The target was the bacterial organic solvent tolerance-like N-terminal domain-containing protein.

Target sequence: MISWKLMFYKLLFLILFPLSAFAQEYEITSENIEINTDLNTISYENKVFFSSENIKFSADELKLNQNNDSFTAIGTPIKITFFDGSEFIEGEAEIIQIDSEKLVLSKNVSVIKSGNKINSEKMVVKLKKNDKS

Starting nanobody sequence: QVQLVESGGGLVQPGGSLRLSCAASGSISSLPIMGWYRQAPGEQRESVASMNRGGSTVYADSVKGRFTISRDNAKNTVALQMNSLKPEDTAVYYCHALGLVGAALFQYWGQGTQVTVSS

All structures and outcomes below were computational predictions, and nothing was measured in the laboratory.

## Variant 1: S56D, V58T, L100I

In the binder's CDR2, Ser56 grazed target Thr76, while Val58 lay against target Thr76, Pro77, Glu94 and Asn108. CDR3 Leu100 covered target Glu61, Lys63, Thr72 and Ile74. The three swaps together were predicted to be very harmful. No reliable complex emerged, so none could be singled out, and the starting design remained the template for further swaps.

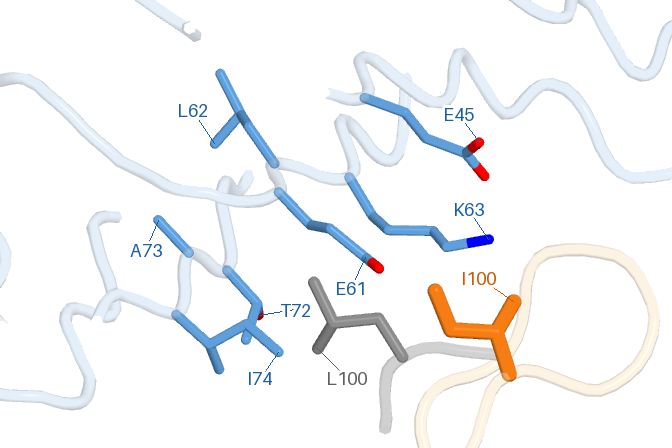
L100I overlaid on the earlier pose near target Glu61, Lys63, Thr72 and Ile74, with the old side chain gray, the new one orange and target residues blue. Here and below, any dashes link polar atoms that lie close in one sampled model; the text goes by what most predictions agree on, which may be fewer bonds.

## Variant 2: L98I

CDR3 Leu98 rested on target Ile74 and Ile95. Isoleucine was superior by the score and entered the template. It kept only Ile95, but the binder's framework gained hydrogen bonds, from Tyr37 to target Lys107 and Glu121 and from Ser47 to Lys107. Branching nearer the backbone may have let the framework settle more favorably.

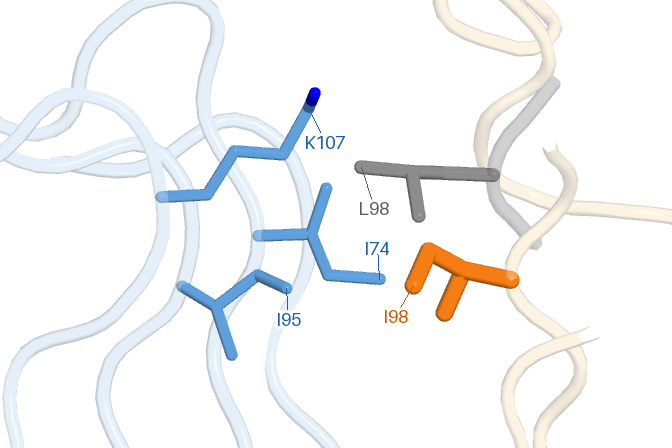
L98I beside target Ile74, Ile95 and Lys107.

## Variant 3: V58R

Binder Val58 now touched target Thr76 and Glu94. Arginine was expected to reduce affinity and was not kept. It formed a salt bridge with target Glu92 and a hydrogen bond to the Asn108 backbone, but left Thr76. These polar gains apparently did not repay the loss of compact packing.

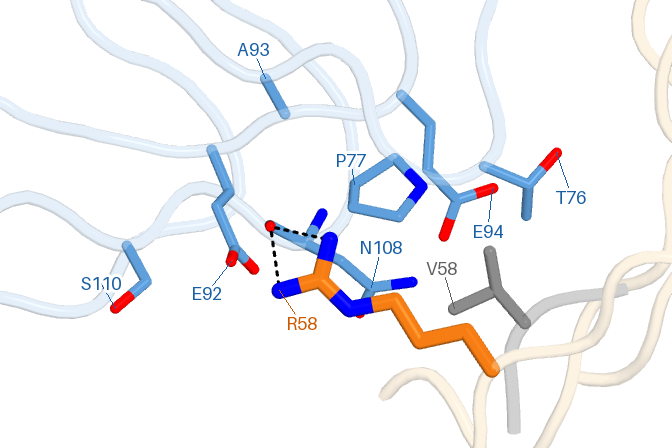
V58R among target Thr76, Glu92, Glu94 and Asn108.

## Variant 4: V58I, L100F

Two hydrophobic binder residues were enlarged: Val58, on target Thr76 and Glu94, and Leu100, on target Lys63, Thr72 and Ile74. Predicted to be helpful, the pair was carried forward. Ile58 added target Pro77, while Phe100 retained the leucine's partners. Fuller packing was a plausible cause, although neither swap was tested alone.

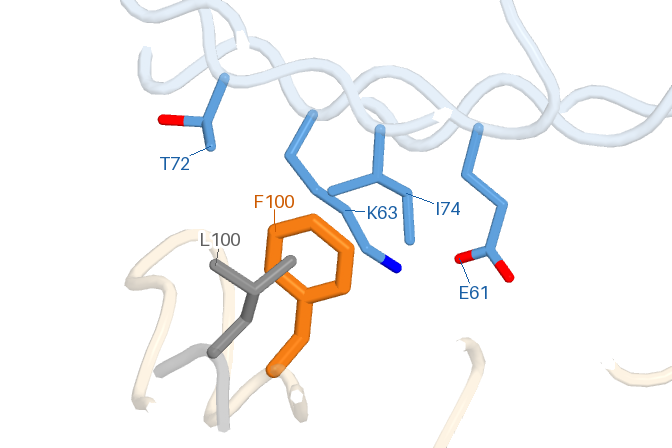
L100F against target Glu61, Lys63, Thr72 and Ile74.

## Variant 5: F100Y, L105F

In CDR3, Phe100 contacted target Lys63, Thr72 and Ile74, and Leu105 contacted target Thr72 and Ile95. The variant was far inferior by the score, and the template stood. Tyr100 lost Ile74, whereas Phe105 additionally reached target Gln97. The hydroxyl, the bulkier ring at 105, or both may have disturbed the loop's fit.

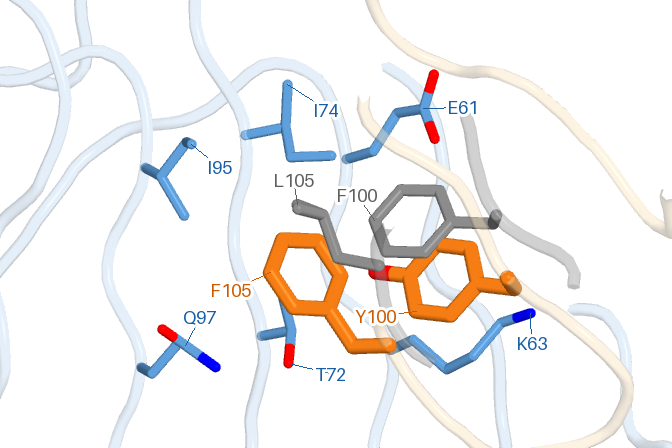
F100Y and L105F with target Lys63, Thr72, Ile74, Ile95 and Gln97.

## Variant 6: I33L

CDR1 Ile33 leaned on target Ile74. The swap was predicted to be harmless but offered no advantage, so isoleucine stayed. Leu33 kept Ile74 and reached target Lys107, while binder Ile98 traded Lys107 for Ile74. The contacts seemed merely to have been redistributed.

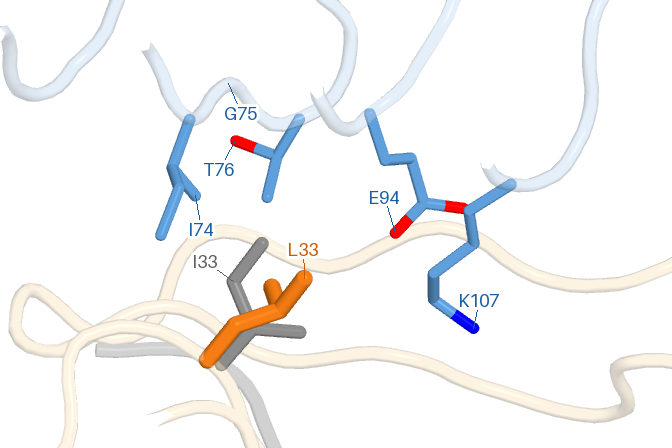
I33L near target Ile74 and Lys107.

## Variant 7: S50I

CDR2 Ser50 was hydrogen-bonded to target Glu94 and Lys107. A large reduction in affinity was expected with isoleucine, which was discarded. The binder could not be placed with confidence, perhaps because a bulky nonpolar group crowded two charged residues while offering them no hydrogen bond.

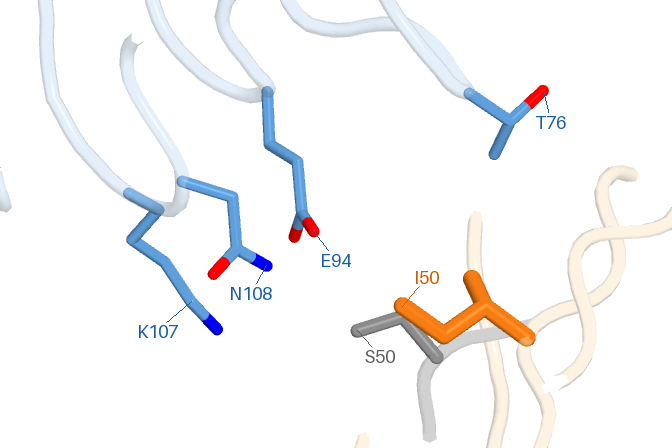
S50I beside target Glu94, Lys107 and Asn108.

## Variant 8: F100D

The ring of binder Phe100 spanned target Lys63, Thr72 and Ile74. Aspartate was predicted to be severely harmful, leaving the template unchanged. No dependable pose resulted. Even with a lysine nearby, a short carboxylate probably could not replace the ring's broad nonpolar surface.

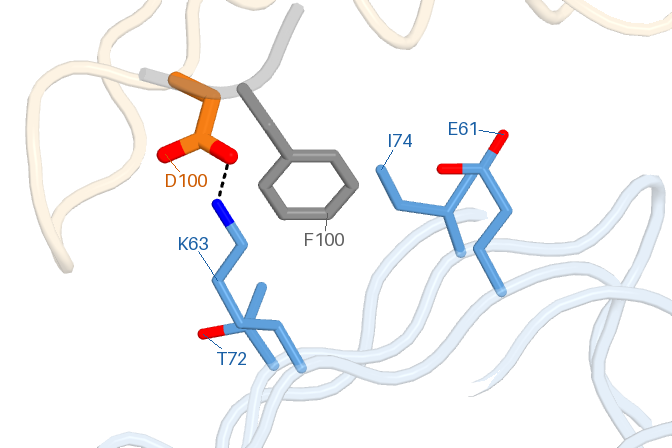
F100D with target Glu61, Lys63, Thr72 and Ile74.

## Variant 9: P32R

CDR1 Pro32 sat against target Glu61 and Ile74. Arginine was expected to enhance affinity greatly, and this variant became the template. Arg32 preserved both contacts and formed a salt bridge with Glu61, which binder Phe100 now also touched. The charge pairing likely outweighed any repulsion from nearby target Lys63.

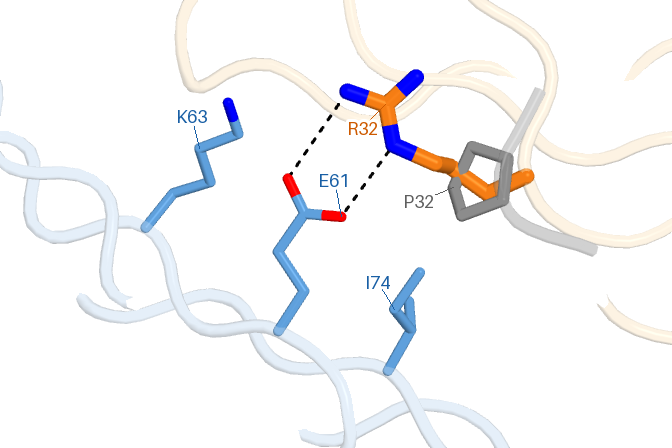
P32R next to target Glu61, Lys63 and Ile74.

## Variant 10: R32H, S50Y

Binder Arg32 paired with target Glu61 and touched Ile74, while binder Ser50 hydrogen-bonded to target Glu94. By the score, the double swap was markedly inferior, and it was dropped. Its binding geometry was uncertain. Mostly neutral histidine could have forfeited the salt bridge and tyrosine could have been too large, but this variant did not separate the two.

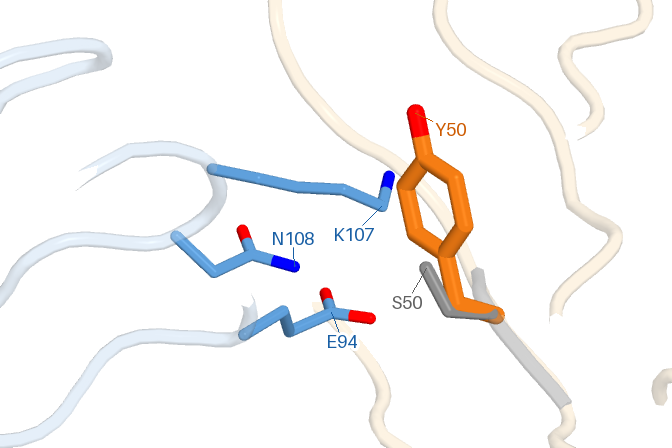
S50Y overlaid on the earlier pose, with target Glu94, Lys107 and Asn108.

## Variant 11: T57V, G99T, A104D

CDR2 Thr57 only brushed target Thr76, and CDR3 Gly99 and Ala104 had no persistent target partners. The combination was predicted to be helpful, and all three swaps joined the template. Val57 remained marginal, and Thr99 and Asp104 made no steady contact, so the interface did not explain the gain.

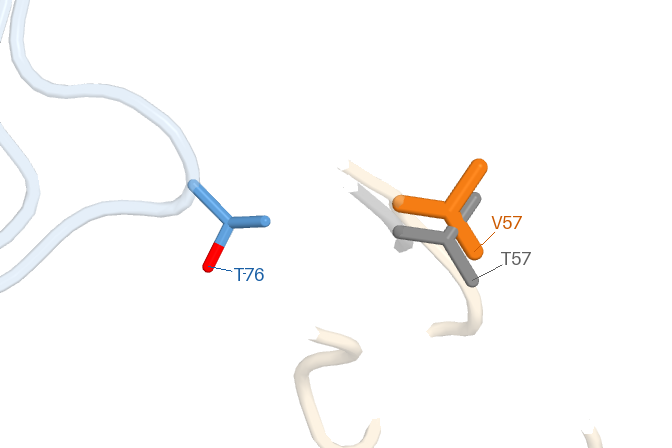
T57V near target Thr76.

## Variant 12: I58T

Binder Ile58 lay across target Thr76, Pro77 and Glu94. Threonine was inferior by the score and was not adopted. It hydrogen-bonded to the Thr76 backbone and touched target Glu94 and Asn108, but no longer packed against Thr76 or Pro77. As with arginine, polar contacts seemed a poor exchange for nonpolar coverage.

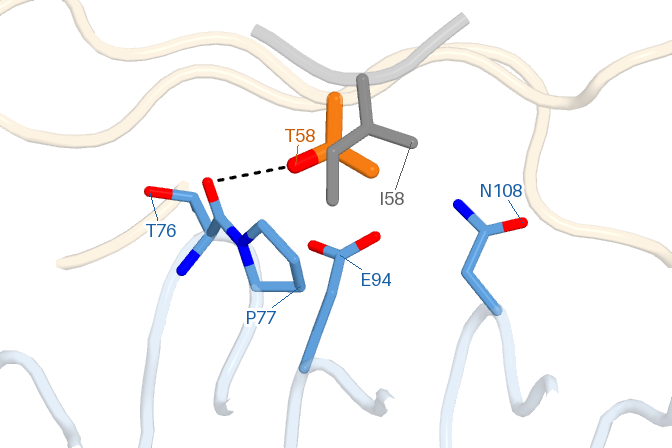
I58T among target Thr76, Pro77, Glu94 and Asn108.

## Variant 13: L105E

CDR3 Leu105 covered target Thr72 and Ile95. Glutamate was expected to reduce affinity sharply, so leucine was retained. The prediction gave no trustworthy arrangement of the two proteins. Burying a charge against hydrophobic Ile95 was presumably costly.

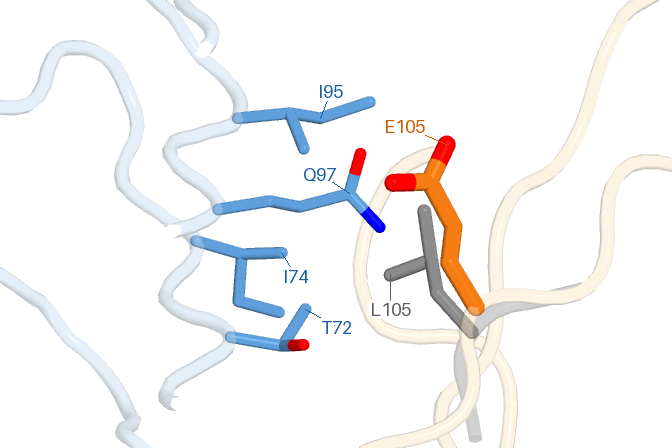
L105E overlaid on the earlier pose, near target Thr72, Ile74, Ile95 and Gln97.

## Variant 14: I58V, A103S, L105P

Binder Ile58 contacted target Thr76, Pro77 and Glu94. In CDR3, Ala103 met target Thr41 and Lys63, and Leu105 met target Thr72 and Ile95. These swaps were predicted to be strongly harmful and were set aside. Pro105 kept the leucine's partners, but Val58 and Ser103 scarcely reached the target. The binder shifted, and its Tyr37 lost the hydrogen bonds to target Lys107 and Glu121. Reduced packing or proline's backbone constraint may have contributed.

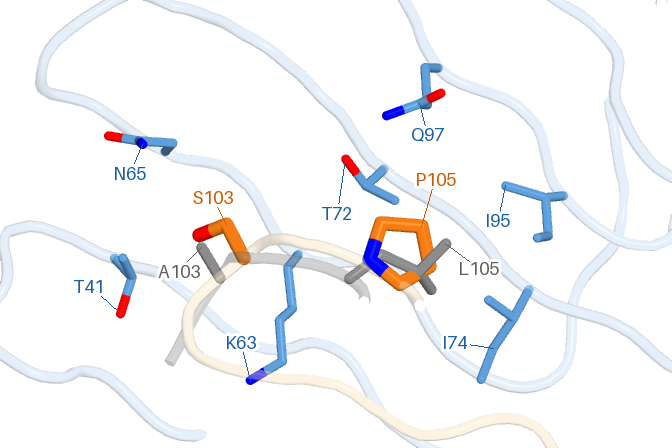
L105P and A103S with target Thr41, Lys63, Thr72 and Ile95.

## Variant 15: S50Y

The template's Ser50 linked target Glu94 and Lys107 through hydrogen bonds. Tyrosine alone was far inferior by the score, and serine stayed. No convincing complex was obtained. Together with S50I, this suggested that the site lacked room for a large side chain, even one bearing a hydroxyl.

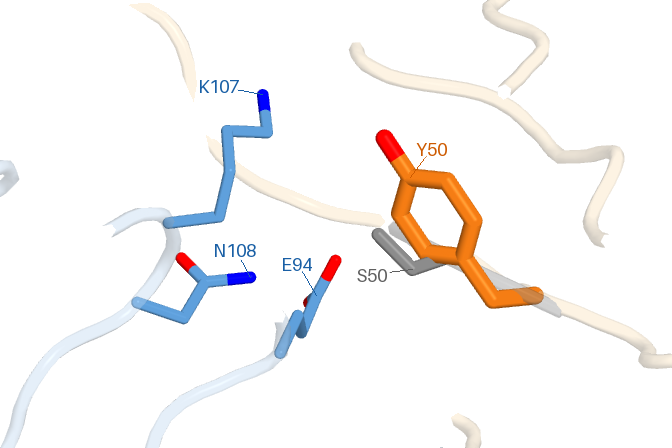
S50Y beside target Glu94, Lys107 and Asn108.

## Variant 16: S56D, V57T

In CDR2, Ser56 rested on target Thr76 and Val57 skimmed it. The pair was predicted to be harmless, with no clear gain, and the template was kept. Asp56 held that contact despite approaching the like charge of target Asp60, and Thr57 remained peripheral. Both positions appeared tolerant, unless opposing effects cancelled.

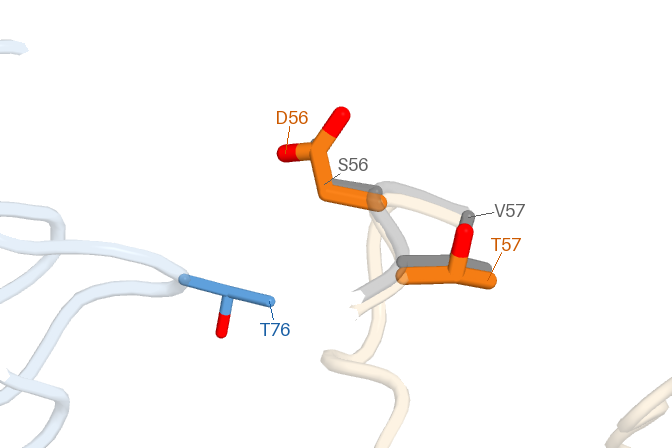
S56D and V57T near target Thr76.

## Final design and target preferences

Variant 11 was the best overall, carrying P32R, T57V, V58I, L98I, G99T, L100F and A104D. It was far superior to the start by the score, and its interface was confidently predicted.

Final sequence: QVQLVESGGGLVQPGGSLRLSCAASGSISSLRIMGWYRQAPGEQRESVASMNRGGSVIYADSVKGRFTISRDNAKNTVALQMNSLKPEDTAVYYCHAITFVGADLFQYWGQGTQVTVSS

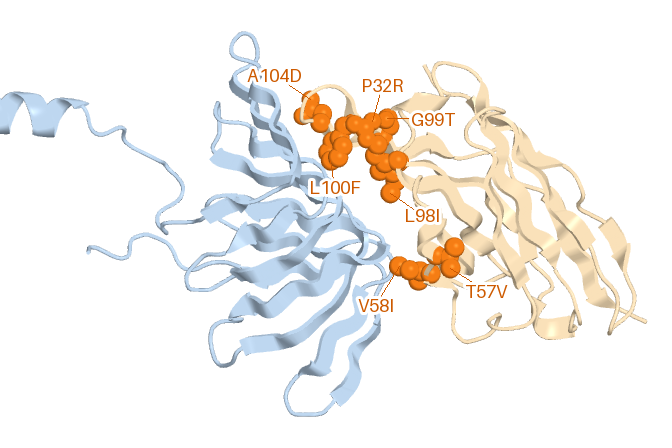
The final complex, with the target pale blue, the binder pale orange and side chains differing from the start as orange spheres.

The predictions favored hydrophobic packing across the target's strands: binder Ile58 on target Thr76 and Pro77, Ile98 on target Ile95 and Lys107, Phe100 on target Lys63, Thr72 and Ile74, and Leu105 on target Thr72 and Ile95. Alongside this, they favored a positive Arg32 opposite target Glu61 and a small, hydrogen-bonding Ser50 between target Glu94 and Lys107. Binder Tyr37, Ser47 and Asn52 supplied further hydrogen bonds but were never varied.

The predictions argued against bulk at binder position 50, polar or charged side chains at 58, and acidic ones at 100 or 105. A new salt bridge or hydrogen bond was favored where the existing packing survived, as at 32, and disfavored where it displaced that packing, as at 58.